Fitting a minibinder to a LysR substrate-binding domain

This site mixes exposed aromatic and aliphatic side chains with charged groups and backbone atoms, so a binder must cover greasy surface without stranding polar groups away from water. The target is a LysR substrate-binding domain-containing protein from Bacillales, and the binder is a helical miniprotein of 92 residues.

Target sequence: MKGFNSLFPDIKINISEEDSNSVKQEVRDGILDFGVVMLPADEKEFDITPFVYEELALFVHYTHRLAHREKVDLSELKNENFILFNQELIYNLIIQKCLGAGFRPRIAYEISEWGFISEMIGENIGISICPKPISKKMNQDLIKVISIENPSIPWNLGFISKKRKQLHLQYVNLSSIFLNYYLLNYDMGLAPF

Starting binder: MINLEKYEGKSTPDVLVEMLIDKAKESGLSPEEALKKISEEDPAQGLVFGGAILQYAQAKTAKELMKKFGASEEELKRFLKSANSIVRKIFI

Backbone model:
Amino acid sequence: MKGFNSLFPDIKINISEEDSNSVKQEVRDGILDFGVVMLPADEKEFDITPFVYEELALFVHYTHRLAHREKVDLSELKNENFILFNQELIYNLIIQKCLGAGFRPRIAYEISEWGFISEMIGENIGISICPKPISKKMNQDLIKVISIENPSIPWNLGFISKKRKQLHLQYVNLSSIFLNYYLLNYDMGLAPF
Amino acid sequence: MINLEKYEGKSTPDVLVEMLIDKAKESGLSPEEALKKISEEDPAQGLVFGGAILQYAQAKTAKELMKKFGASEEELKRFLKSANSIVRKIFI
């Protein structure tokens, strides 16, 4: 039996993996039809459909002084060696939050792959601030994940496409907000936007 | 890049939703069943079609969606929940 997707011979779907700034630019330029990016994104430029609502968390070696904590204030990290993911949005967000908490983080390493960050934390080389869900892909015997507060750091993802002007935008916005809140939030615990 | 020549004047989410509906009819499947088969065969295509469904639905009323997908209210809720689950699973 033919595979289900083989019935779309006239449509080519191309998938690329790029940082959020590159994805936004390529959607803006018409190079990509669709993108997944870290939010926020400019609602004047894009139609935005959020689908992940998470947060960044502290990732430490299991022997770290904070490893037993359920939560920490961001300011408690001021003397740590940071291993940061070097994608511009997350990197800059973490720096800005640390500055707001009264310190400039000591960045020991800038790494472009979550796997390398995981290995370095597992070798007790430093700490990191990463999206909480990636903990599922790490050695949980070696790495402890601790919630950050004061402030918490949101990590939200959404689909983007080029914005289309529509004369009935009022009606669409009201209906979309109601539908998304009713259908998605009711069953999945998704926040309304 | 999706070739939009066959679907001139339609947005990317609209085209993808139409393709899903047509594929489902050809296969004797509901839109939800078709989406699951697409995702099982190719998770990246599951992401694309799932995202298109969510973005399409964001701009429409429940009545419009029920008519578009030939679904009861309960079937529609399950379908949108499935689309959401498929896209989230790739990232979380």
């Amino acid at each position: 039996m033919k595979g289900f997707n083989s019935l779309f011979p006239d449509i080519k779907i191309n998938i690329s993996e790029e940082d959020s700034n590159s994805v936004k630019q390529e959607v803006r330029d018409g190079i990509l039809d669709f993108g997944v990016v870290m939010l926020p994104a400019d609602e004047k430029e894009f139609d935005i459909t959020p689908f992940v609502y998470e947060e960044l968390a502290l990732f430490v070696h299991y022997t770290h002084r904070l490893a037993h904590r359920e939560k920490v204030d961001l300011s408690e990290l001021k003397n740590e060696n940071f291993i940061l993911f070097n994608q511009e949005l997350i990197y800059n967000l973490i720096i800005q939050k640390c500055l707001g908490a009264g310190f400039r983080p000591r960045i020991a390493y800038e790494i472009s792959e979550w796997g390398f960050i995981s290995e370095m934390i597992g070798e007790n080389i430093g700490i990191s601030i990463c999206p909480k869900p990636i903990s599922k892909k790490m050695n949980q015997d070696l790495i402890k994940v601790i919630s950050i507060e004061n402030p918490s750091i949101p990590w939200n993802l959404g689909f983007i496409s080029k914005k289309r002007k529509q004369l009935h935008l009022q009606y669409v916005n009201l209906s979309s907000i109601f539908l998304n809140y009713y259908l998605l939030n009711y069953d999945m615990g998704l926040a309304p936007f | 890049m999706i070739n939009l020549e066959k679907y001139e004047g339609k947005s990317t989410p609209d085209v993808l939703v139409e393709m899903l509906i047509d594929k489902a009819k050809e296969s004797g499947l509901s839109p939800e069943e078709a989406l699951k088969k697409i995702s099982e065969e190719d998770p990246a295509q599951g992401l694309v079609f799932g995202g298109a469904i969510l973005q399409y639905a964001q701009a429409k009323t429940a009545k419009e969606l029920m008519k578009k997908f030939g679904a009861s209210e309960e079937e529609l809720k399950r379908f949108l929940k499935s689309a959401n689950s498929i896209v989230r699973k790739i990232f979380i």

All structures and binding outcomes here are predicted, not measured. Each round makes substitutions in the best binder so far, called the parent, and is judged against it.

Round 1. Is S11E predicted to weaken or strengthen association with the target? Result: It weakens the predicted association greatly. Binder Ser11, in a loop, rests against target Arg164, but the variant has no reliable docked position. Glutamate might be expected to pair with arginine, so this contact does not explain the loss. The parent stays.

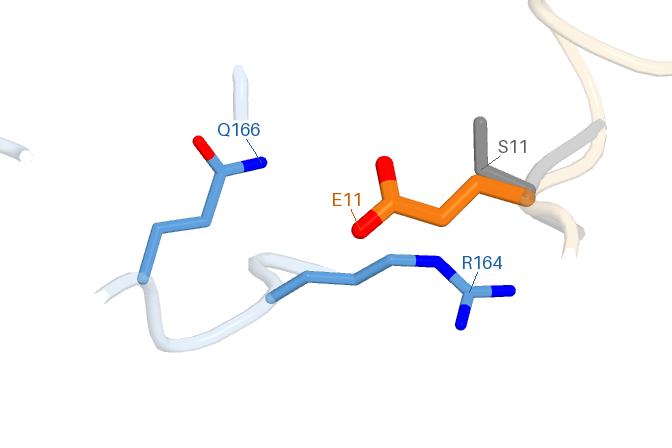
S11E overlaid on the parent's pose, with the old side chain gray, the new one orange, and target Arg164 and Gln166 blue. The close-ups each come from a single predicted structure, whose polar contacts are dashed; the discussion ignores those that don't recur across predictions.

Round 2. What does L80V do to target engagement? Result: Predicted engagement is about the same. Neither leucine nor valine at this position in binder helix 5 touches the target steadily. Binder Pro13 and Val48 pick up contact with target Phe34 to no clear benefit, and Leu80 is kept.

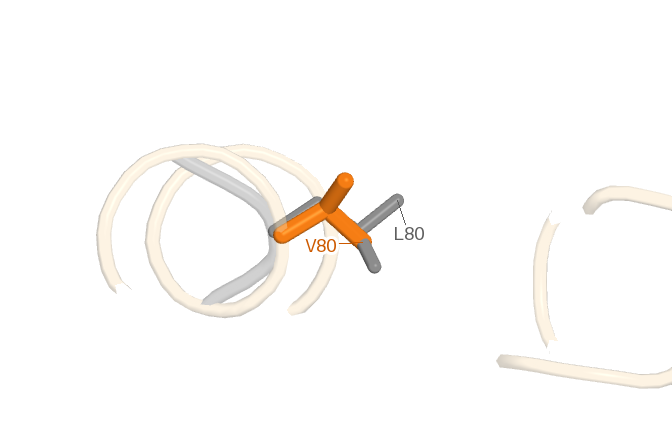
L80V, with the parent overlaid on the new pose and no target residue near enough to draw.

Round 3. Would I2L/A59I disrupt binding? Result: Yes, modelled binding is severely disrupted. In the parent, loop residue Ile2 lies against target Ile11, while Ala59 in helix 3 has no lasting contact. The variant cannot be placed with confidence, and the two effects cannot be separated. Both substitutions are dropped.

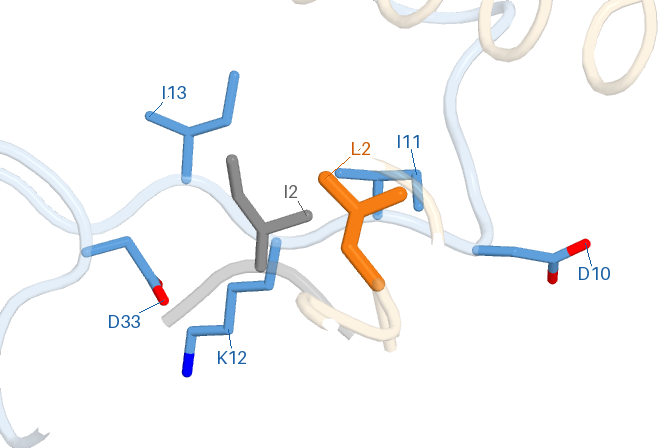
I2L on the parent's pose, with target Asp10, Ile11, Lys12, Ile13 and Asp33.

Round 4. Would L47A/L76I compromise the binder's hold? Result: Yes, the predicted hold is far weaker. Binder Leu47 in helix 3 meets target Phe159, whereas binder Leu76 in helix 5 has no regular partner on the target. No convincing complex emerges for the variant. Lost hydrophobic cover from the shorter alanine is a plausible cause, though it is not tested alone. The parent stands.

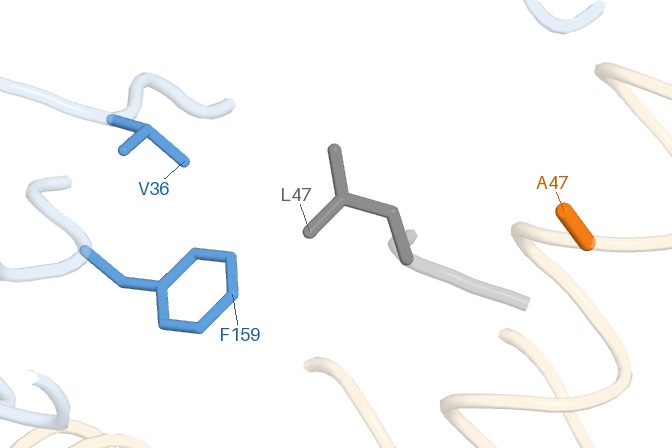
L47A on the parent's pose, with target Val36 and Phe159.

Round 5. Is Q55M/I92L worth synthesizing for tighter binding? Result: Likely yes, as predicted binding improves. In binder helix 3, Gln55 hydrogen bonds to target Thr49, Ser161 and the Asp47 backbone. Methionine gives up those bonds, stays against Thr49 and reaches target Phe34 and Phe159, rings that suit a flexible nonpolar chain. At the binder's tip, Leu92 keeps the contact with target Trp155, exchanges target Val52 and Pro133 for Pro131 and Ile134, and hydrogen bonds through its backbone to target Lys137. The binder shifts, bringing its Thr12 to target Asp33 and its Leu16 to target Phe34. Either substitution or both could be responsible, and the pair is carried forward.

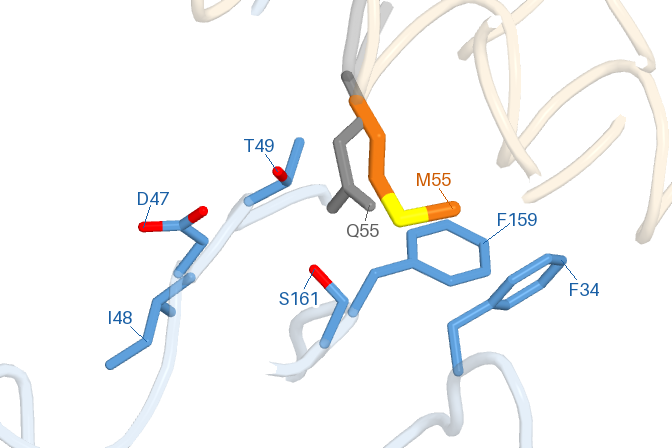
Q55M among target Phe34, Asp47, Ile48, Thr49, Phe159 and Ser161.

Round 6. Is K89E expected to weaken or strengthen association? Result: It sharply weakens the computed association. Binder Lys89 in helix 5 has no steady target contact, yet the variant finds no dependable pose. Charge reversal might disturb the binder's own electrostatics, but the contacts offer no explanation. Lys89 stays.

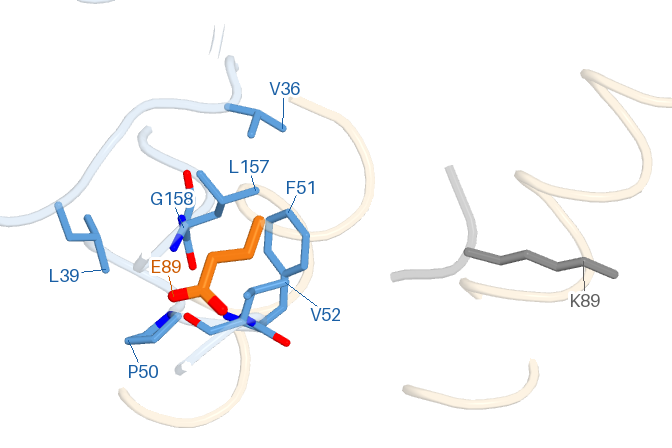
K89E on the parent's pose, with target residues including Val36, Phe51, Val52 and Leu157.

Round 7. What is the consequence of R88H for target engagement? Result: Predicted engagement is weaker. Binder Arg88 in helix 5 leans on target Phe51 and forms a salt bridge with target Glu54. Histidine still touches Phe51 and hydrogen bonds to its backbone, but is shorter and mostly neutral, and the salt bridge disappears. That may account for the decline, although the binder also moves and its Leu16 leaves target Phe34. Arg88 is retained.

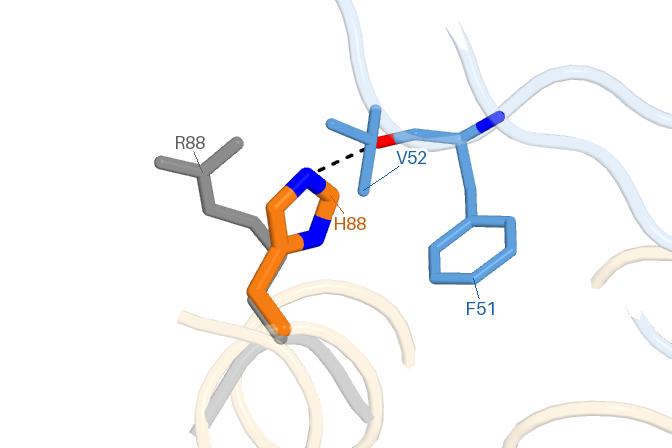
R88H, with the parent overlaid on the new pose, beside target Phe51 and Val52.

Round 8. Would Q58S/V87Y disrupt binding? Result: Yes, predicted binding is far worse. Binder Gln58 in helix 3 only brushes target Ile48, Thr49 and Pro50, and serine gains a hydrogen bond to Thr49. In binder helix 5, Tyr87 meets target Phe51 and Phe159 just as valine does. However, the pose changes, separating binder Met55 from target Thr49 and binder Leu16 from target Phe34. The bulky tyrosine may displace the binder, but serine could share the blame. Neither is kept.

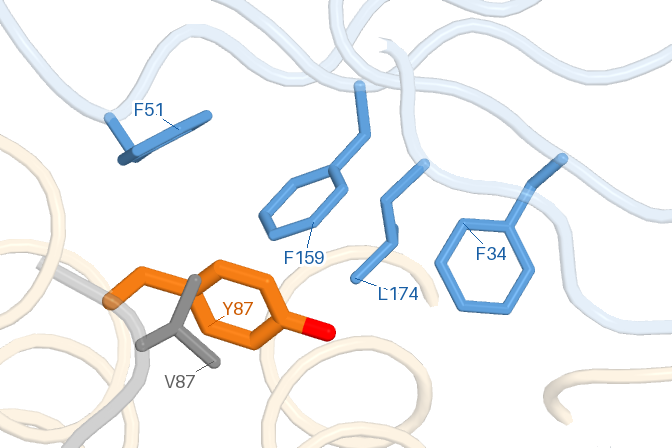
V87Y with target Phe34, Phe51, Phe159 and Leu174.

Round 9. Would M55N likely compromise the hold on the target? Result: Yes, the modelled hold loosens. Asparagine hydrogen bonds to target Thr49 and Arg164 but loses methionine's contacts with target Phe34 and Phe159. Binder Pro13 now touches Phe34, and binder Lys60 no longer sits near the like charge of Arg164, yet these changes do not compensate. Nonpolar packing seems to matter more at position 55 than hydrogen bonding. Met55 remains.

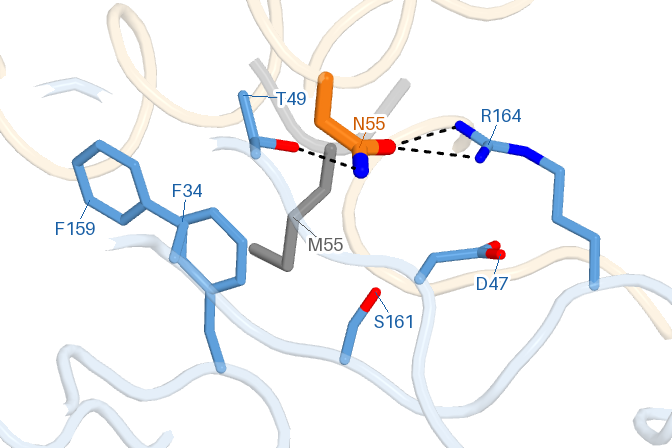
M55N among target Phe34, Asp47, Thr49, Phe159, Ser161 and Arg164.

Round 10. Is N84K worth making if the goal is tighter binding? Result: Likely yes, since it is predicted to bind better. Binder Asn84 in helix 5 only grazes target Phe51, whereas lysine settles against it, probably using the hydrocarbon part of its longer side chain. As the pose adjusts, binder Gln58 gains a hydrogen bond to target Thr49, and the backbone of binder Met1 loses one to target Asp10. This variant becomes the parent.

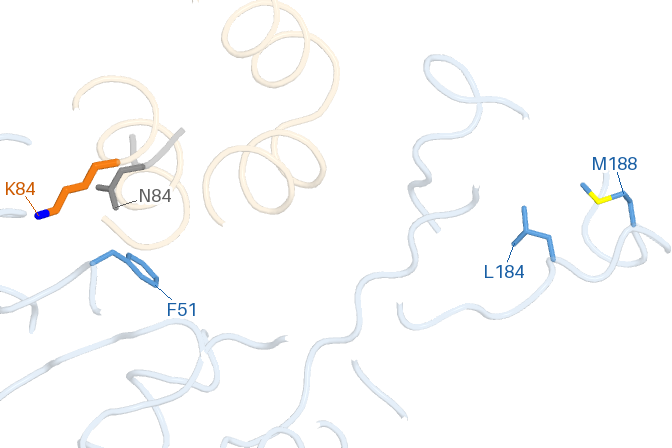
N84K with target Phe51, Leu184 and Met188.

Round 11. Does A59L weaken or strengthen the modelled association? Result: It is predicted to weaken it greatly. Binder Ala59 in helix 3 now sits just within reach of target Arg164, and with leucine no trustworthy pose is found. Together with round 3, which includes isoleucine here, this suggests little room for a larger side chain. Ala59 stays.

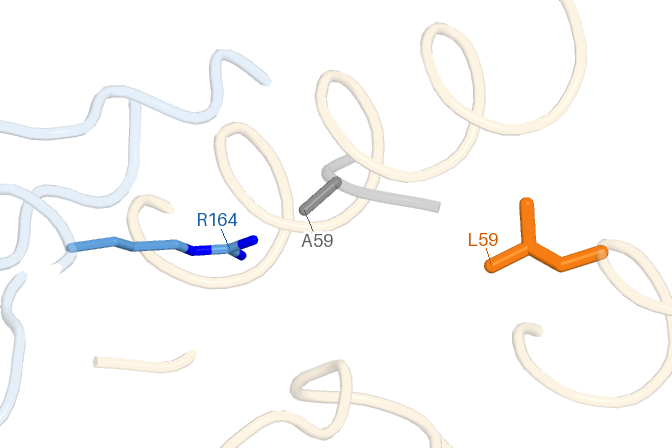
A59L on the parent's pose, beside target Arg164.

Round 12. How does K23I affect target engagement? Result: Essentially no change is predicted. Binder Lys23 in helix 1 contacts target Leu7 and Phe8 and hydrogen bonds to the Leu7 backbone. Isoleucine loses the bond, keeps both contacts and adds target Phe4. The pose shifts, with binder Ile2 and Leu4 gaining contacts on this patch while binder Ile38 and Phe49 lose theirs. The exchanges appear to cancel, and the parent is kept.

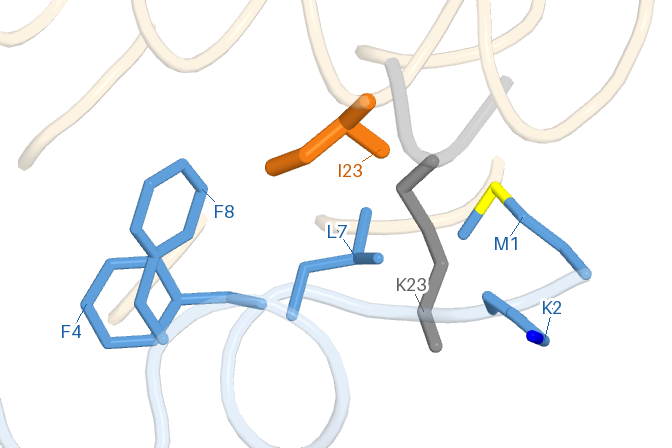
K23I with target Met1, Lys2, Phe4, Leu7 and Phe8.

Round 13. Would A44E/F91L disrupt binding? Result: Yes, computed binding declines. In binder helix 3, Glu44 makes fuller contact with target Ile15 than alanine does. In helix 5, binder Phe91 spans target Val36, Phe51, Leu89 and Leu157, but leucine reaches only Val36 and Phe51. The binder shifts, and its Arg88 comes off Phe51. Poorer filling of this hydrophobic patch is a reasonable inference, though glutamate may contribute. Both substitutions are set aside.

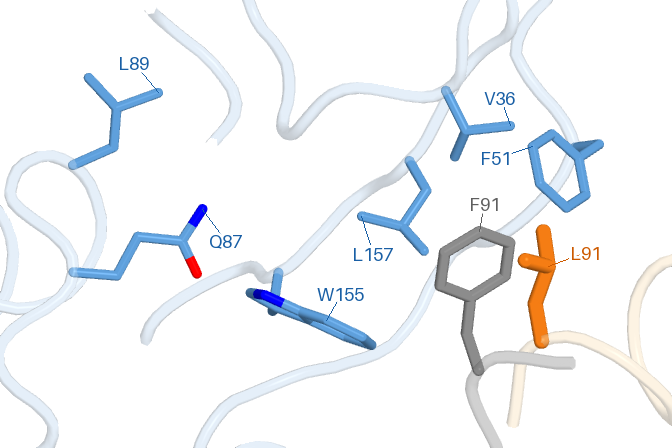
F91L among target Val36, Phe51, Gln87, Leu89, Trp155 and Leu157.

Round 14. Would S11E/K77E compromise the binder's hold? Result: Yes, the expected hold is much weaker. Binder Ser11 now lightly touches target Leu167, and binder Lys77 in helix 5 has no persistent contact. The variant does not dock convincingly, which these sparse contacts cannot explain. S11E alone has this effect on an earlier parent in round 1, so it may suffice here. The parent is unchanged.

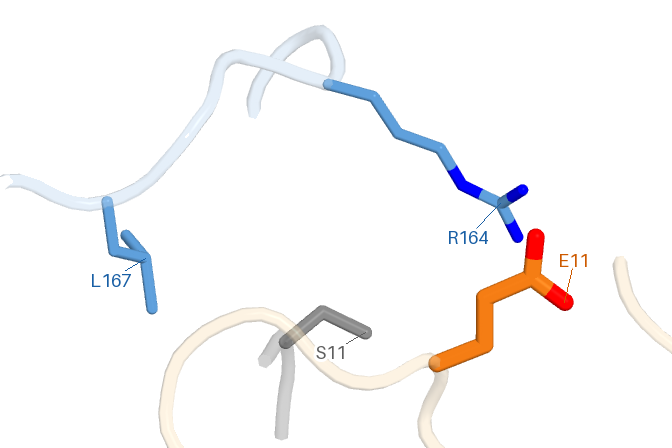
S11E on the parent's pose, with target Arg164 and Leu167.

Round 15. Is A44Q/M55F worth synthesizing for tighter binding? Result: No, it is predicted to bind far worse. Binder Gln44 lies against target Ile15, which alanine scarcely reaches. Binder Phe55 keeps target Phe34 but trades target Thr49 and Phe159 for Asp47 and Ser161, and its backbone hydrogen bonds to target Arg164. The binder moves, and its Leu4 leaves target Leu174. A rigid ring may fit less well than flexible methionine, but both variants that enlarge Ala44 also fare worse, so the cause is unresolved. Neither substitution is adopted.

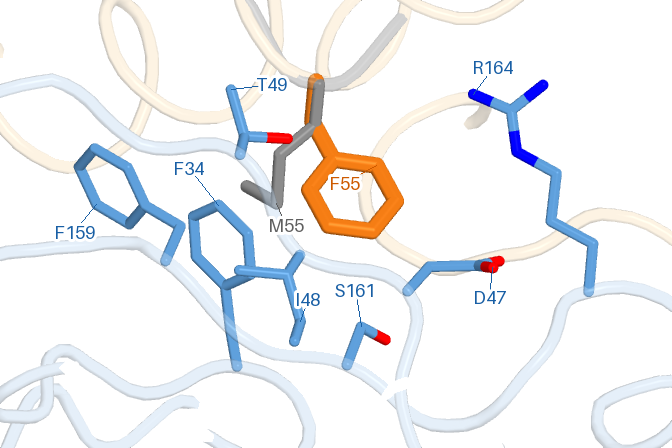
M55F among target residues including Phe34, Asp47, Thr49, Phe159, Ser161 and Arg164.

The best design is the round 10 variant, which carries Q55M/N84K/I92L. It is predicted to bind far better than the starting binder, and its interface is modelled with confidence.

Final binder: MINLEKYEGKSTPDVLVEMLIDKAKESGLSPEEALKKISEEDPAQGLVFGGAILMYAQAKTAKELMKKFGASEEELKRFLKSAKSIVRKIFL

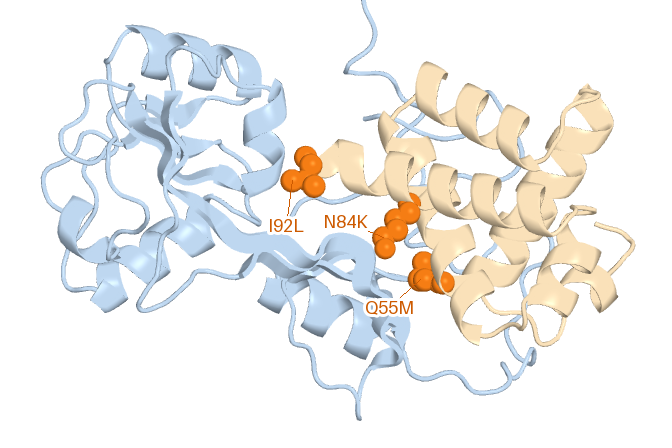
The final complex, with the target pale blue, the binder pale orange and the Q55M/N84K/I92L side chains as orange spheres.

The predictions favor a binder that covers the target's nonpolar strand surface with well-sized side chains. Binder Leu47, Met55 and Val87 gather on target Phe159, with the flexible methionine also reaching target Phe34. Binder Val87, aromatic Phe91 and the long chains of Lys84 and Arg88 surround target Phe51, while binder Leu92 meets target Pro131, Ile134 and Trp155. Binder Met19, Lys23, Ile38, Val48 and Phe49 cover a second greasy patch at target Phe4, Leu7, Phe8, Ile11 and Ile13, where isoleucine can replace the lysine. Polar links join binder Arg88 to target Glu54, binder Gln58 to target Thr49, and binder Thr12 to target Asp33.

On the binder, the predictions disfavor glutamate at 11 or 89, leucine in place of the small Ala59, a short polar residue at 55 and histidine at 88. Less certainly, because the evidence comes from paired substitutions, they also argue against shrinking Leu47 or Phe91, enlarging Ala44, or placing an aromatic ring at 55 or 87.